# Mutating a minibinder against a bacterial GIY-YIG protein

The target was a bacterial GIY-YIG domain-containing protein.

Target sequence: MQYGGTVYIMTNAIHTVLYIGVTSDLYARVSEHKEKKYPTSFTARYNCSKLVYYETFSRIEEAIIREKQMKKWKRTWKLEAINKMNPQWKDLFKTL

Starting binder sequence: ESIKANIKRRLRAEGMSYKAMLSPEGRQIFAELTGQYYKLTGKSEKEIREAMSAILKMSNIQYYQFYFKQLEKLDEFAAKDDQ

The predicted pose of the binder on its target:
């Protein structure tokens, strides 16, 4: 019973930036983003506090590979993934 | 009609409403983000102030066209952050 990793996308209120991250603890990591625990980080500087996408893997290495793939995607592909999972663009943190 | 309708369709693909983008808060957020992006790409303080002021003053149509133009650049910048 090993927890692996989660790849996720954060955005700001007007959806200009799609920040992709990977973590072994999604709730804790998104909480850190929302609290701006690291004020010089990208998500703190650009107010990326809204969780709009996540995908969980049994191993962290799989999530890291997925994260690297997604960071190479064109924006339209990231939008397709979000719109398929979360077409209303709700903040998914509220349901974790 | 067709210009406004086209903008609405493109905003919907981004998960955005016309109303949210027209709000004073929305323009301010975008102006600040553009200023931060320009600062990191080496623009002068004068260039940053002029860009932020222009975003706050431009017409709604110019604002949406600029918004769409900047999305790929800002997204690529975010993707290259090692954090």

All structures and binding outcomes here were computed, and none was measured experimentally.

## Trial 1: E14Q

The thing to know about E14Q is that it strengthened the predicted interaction, making it the current lead. The starting binder could not be placed reliably on the target. Now Q14, in the binder's first helix, made a backbone hydrogen bond with target H15, hydrogen-bonded to target R75 and rested against target L79.

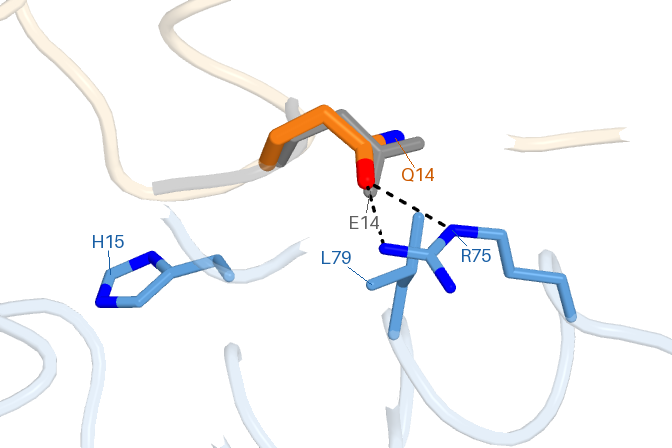
E14Q, with the old side chain gray, the new one orange and target H15, R75 and L79 blue. In every panel, a dashed line is a polar contact in that particular model; only those that persist from model to model count as bonds in the text.

## Trial 2: G15D

The G15D variant was predicted to bind worse and was dropped. Glycine in this binder loop had only grazed target H15 and W89. Aspartate pressed against both, but despite some gains elsewhere, binder M16 lost target H15, and binder M21 and F30 lost target I14. The added side chain probably disturbed the neighboring hydrophobic packing.

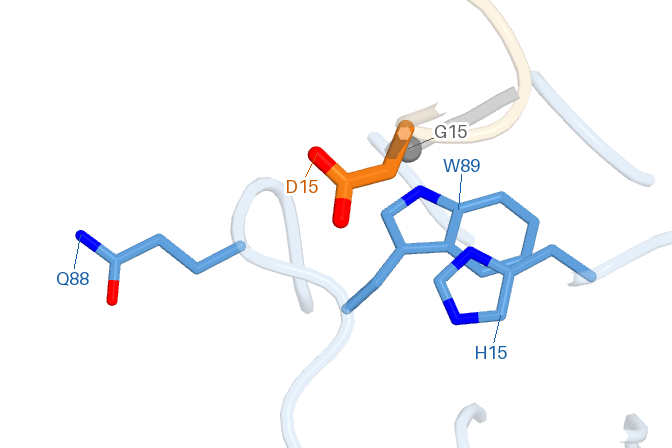
G15D beside target H15, Q88 and W89.

## Trial 3: D81P

Relative to the current lead, D81P left the modelled association about the same and was not kept. The binder's tail gave up two salt bridges, from D81 to target R45 and from D82 to target K71, while binder F77 gained contact with target F42. Those bridges apparently contributed little on balance.

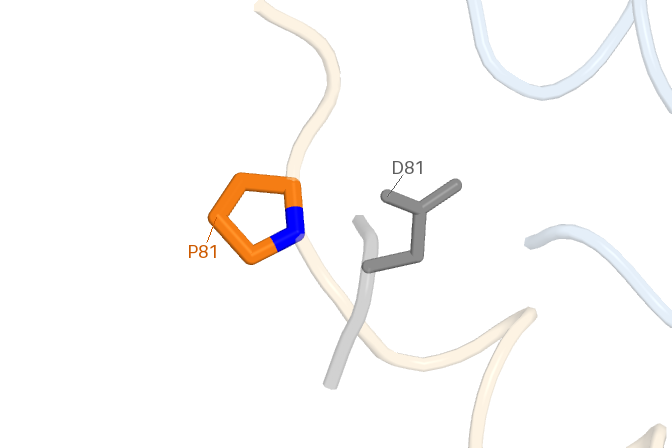
D81P, with the old binder laid onto the new pose and no target residue near enough to draw.

## Trial 4: Q36W

Predicted binding after Q36W moved neither up nor down appreciably, so glutamine stayed. In the binder's third helix, it had skimmed target R45, Y46 and N47. Tryptophan packed against the first two, a gain perhaps cancelled by losing both tail salt bridges and the contact between binder F77 and target Y46.

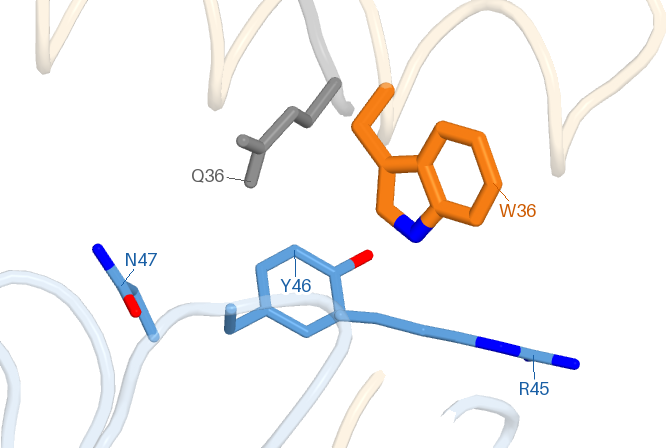
Q36W beside target R45, Y46 and N47.

## Trial 5: Q14R

The main point about Q14R is that it greatly weakened the predicted interaction, and it was rejected. Glutamine had engaged target H15, R75 and L79, whereas arginine left the binder without a reliable placement. A long, positive side chain may have been hard to accommodate near target R75.

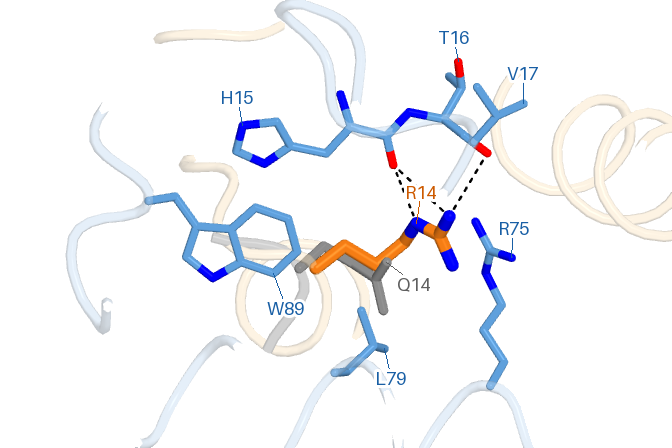
Q14R with target H15, T16, V17, R75, L79 and W89.

## Trial 6: D81Y

The D81Y variant was predicted to bind much like the current lead, which stood. The salt bridge to target R45 vanished and tyrosine found no lasting partner, while binder L74 and F77 picked up target V17 and F42, respectively. Again the charge at this tail position seemed dispensable.

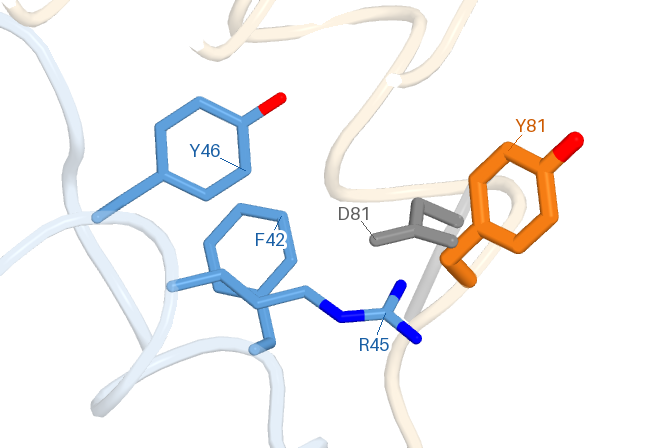
D81Y with target F42, R45 and Y46.

## Trial 7: L40D

Relative to the current lead, L40D greatly strengthened the computed association and was carried forward. Leucine, in the binder's third helix, had scarcely reached target R45 and Y46. Aspartate formed a salt bridge with the arginine and a hydrogen bond with the tyrosine. Binder Q36 also settled against both, and binder Y37 gained a backbone hydrogen bond to target Y46. A carboxylate suits these polar partners and plausibly anchored the helix.

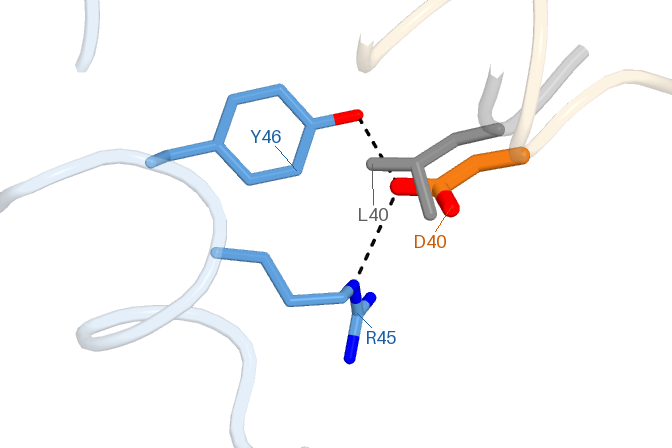
L40D beside target R45 and Y46.

## Trial 8: Q14G/F77A

Predicted binding moved upward after Q14G/F77A, and both mutations joined the current lead. Binder G14 gave up glutamine's contacts with target R75 and L79 but kept the backbone hydrogen bond to target H15, and binder G15 added another. In the binder's fifth helix, alanine retained phenylalanine's contact with target F42 but lost target Y46. Binder F30 and Y67 both let go of target I14. Smaller residues may have eased the fit, but neither mutation can be credited alone.

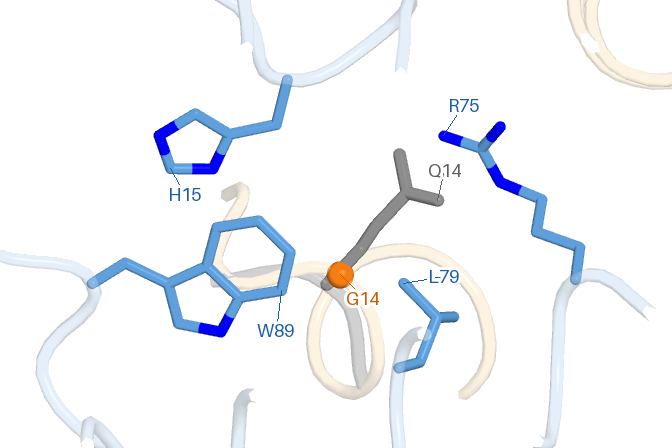
Q14G with target H15, R75, L79 and W89.

## Trial 9: M16F/L74H

What mattered about M16F/L74H was that it sharply weakened the predicted interaction, so neither mutation stayed. Binder loop residue F16 kept methionine's contacts with target I14 and H15 and added target T16. In the binder's fifth helix, H74 held target V17 but lost leucine's packing against target Y46. The binder shifted, and its M21 left target I14. Extra bulk in the loop, polarity at a hydrophobic contact, or both could have been responsible.

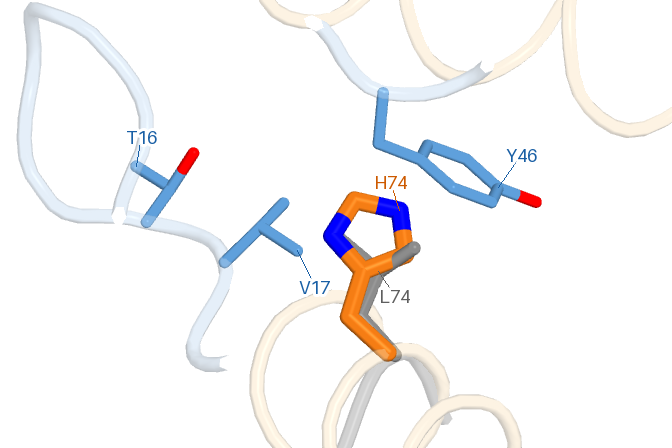
L74H beside target T16, V17 and Y46.

## Trial 10: G14K

For the G14K variant, modelled binding was worse, and glycine remained. Lysine reached target L79, but the backbone hydrogen bond to target H15 disappeared, as did the one from binder A13 to target N83. Binder M16 and M21 also lost target I14. Accommodating the lysine seemingly pulled this segment out of position.

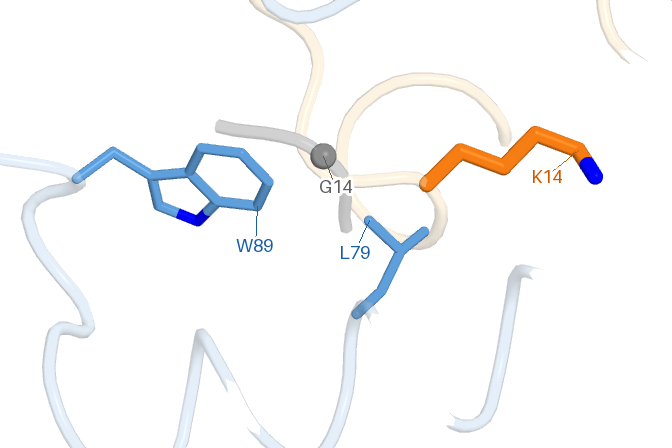
G14K beside target L79 and W89.

## Trial 11: Q36W

Against the current lead, Q36W weakened the predicted association and was set aside. Like glutamine, tryptophan lay against target R45 and Y46, and it added a backbone hydrogen bond to the latter. However, binder D40 lost its packing against target Y46, and binder L33 lost target I14. The same mutation had been neutral in trial 4, suggesting that bulk became costly once binder D40 engaged this patch.

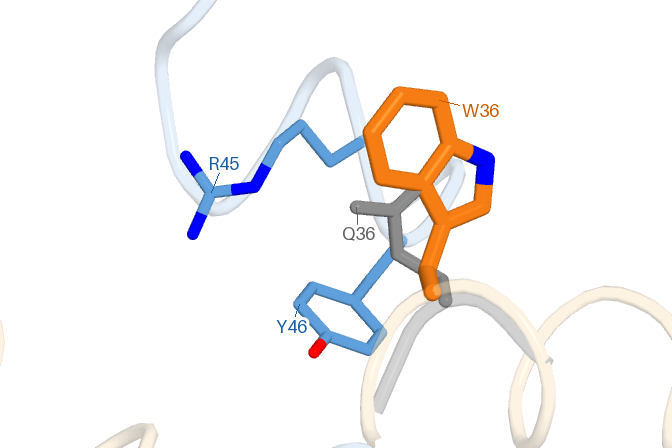
Q36W beside target R45 and Y46.

## Trial 12: G14M/A79Y

Computed binding fell steeply after G14M/A79Y, and the pair was discarded. Methionine lost glycine's backbone hydrogen bond to target H15, while tyrosine replaced a fifth-helix alanine that had just brushed target K71. Neither found a stable contact, the binder moved, and its M21 lost target I14. The effects of the two mutations could not be separated.

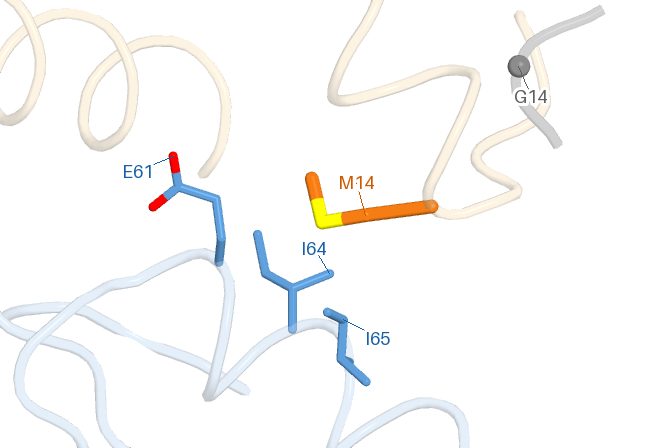
G14M, with the old binder laid onto the new pose, and target E61, I64 and I65.

## Trial 13: D81P

The thing to note about D81P is that it again left the predicted interaction essentially alone, and it was not adopted. In the current lead, binder D81 leaned against target F42. Proline made no persistent contact, so this position still looked peripheral.

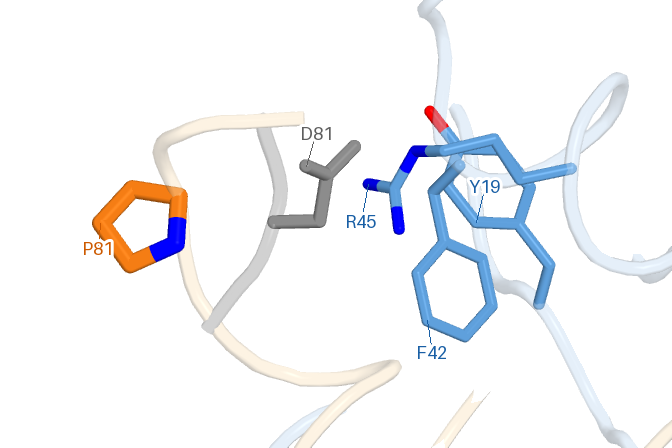
D81P with target Y19, F42 and R45.

## Trial 14: Q36Y

The Q36Y variant was predicted to bind worse, leaving the current lead in place. Tyrosine packed against target R45 and Y46 just as glutamine had, so the contacts did not explain the decline.

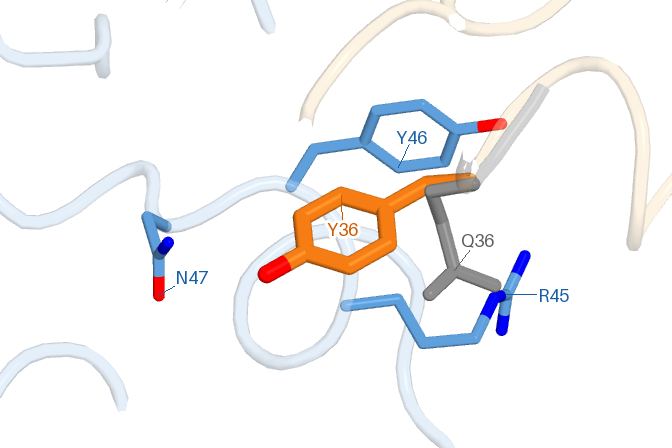
Q36Y beside target R45, Y46 and N47.

## Trial 15: L71S

Relative to the current lead, L71S strengthened the modelled association and was kept. Serine, in the binder's fifth helix, preserved leucine's contacts with target T16 and R75 and added a hydrogen bond to the backbone of target T16. Binder Y67 gained hydrogen bonds to the backbone of target I14 and H15, and binder F30 regained target I14, although binder D75 lost packing against target R75. A small hydroxyl-bearing residue probably let this target loop sit closer while satisfying its polar main chain.

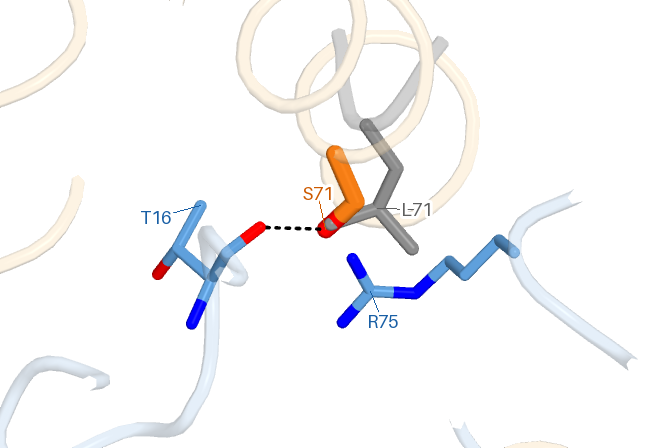
L71S beside target T16 and R75.

## Trial 16: A13L

Predicted binding hardly moved after A13L, so alanine stayed. At this position in the binder's first helix, both residues made a backbone hydrogen bond to target N83, which presumably depended little on the side chain. A new contact between binder L33 and target T16 brought no clear benefit.

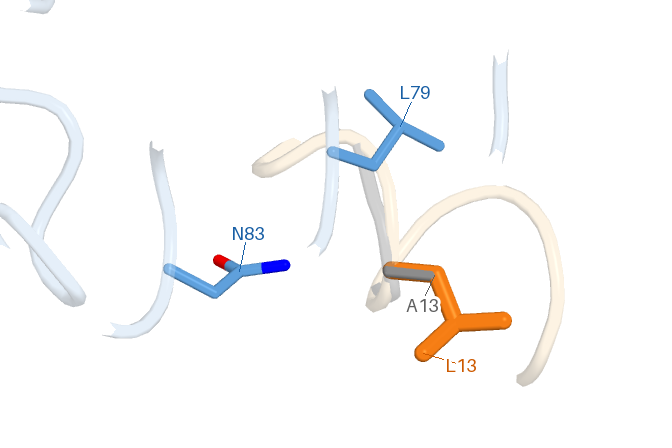
A13L beside target L79 and N83.

## What the target wants from a binder

The best design came from trial 15. It carried E14G/L40D/L71S/F77A relative to the start and was predicted to bind far better, through a confidently modelled interface.

Final binder sequence: ESIKANIKRRLRAGGMSYKAMLSPEGRQIFAELTGQYYKDTGKSEKEIREAMSAILKMSNIQYYQFYFKQSEKLDEAAAKDDQ

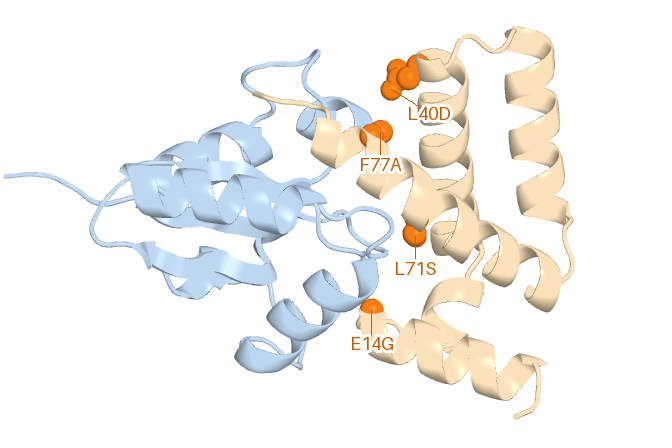
The final complex, with the target pale blue, the binder pale orange and side chains that differ from the start as orange spheres.

The predictions favored a close fit around the target loop from I14 to L18. Hydrophobic binder residues M16, M21, I29 and F30 surrounded target I14, while binder Y67, S71 and D75 hydrogen-bonded to the loop's backbone. Binder A13 and G14 added backbone hydrogen bonds to target N83 and H15, respectively, though glycine was only introduced together with F77A.

At target R45 and Y46, the predictions favored aspartate at binder position 40, supported by binder Q36 and Y37, with binder L33 and L74 providing nonpolar packing against the tyrosine. The binder's tail formed salt bridges with target R45 and K71, but its position 81 tolerated substitution.

On the binder, the predictions argued against charged residues at position 14, aspartate at 15, aromatics at 36 once D40 was present, and the pairs M16F/L74H and G14M/A79Y. Many of these setbacks shared one warning sign, a loss of packing around target I14.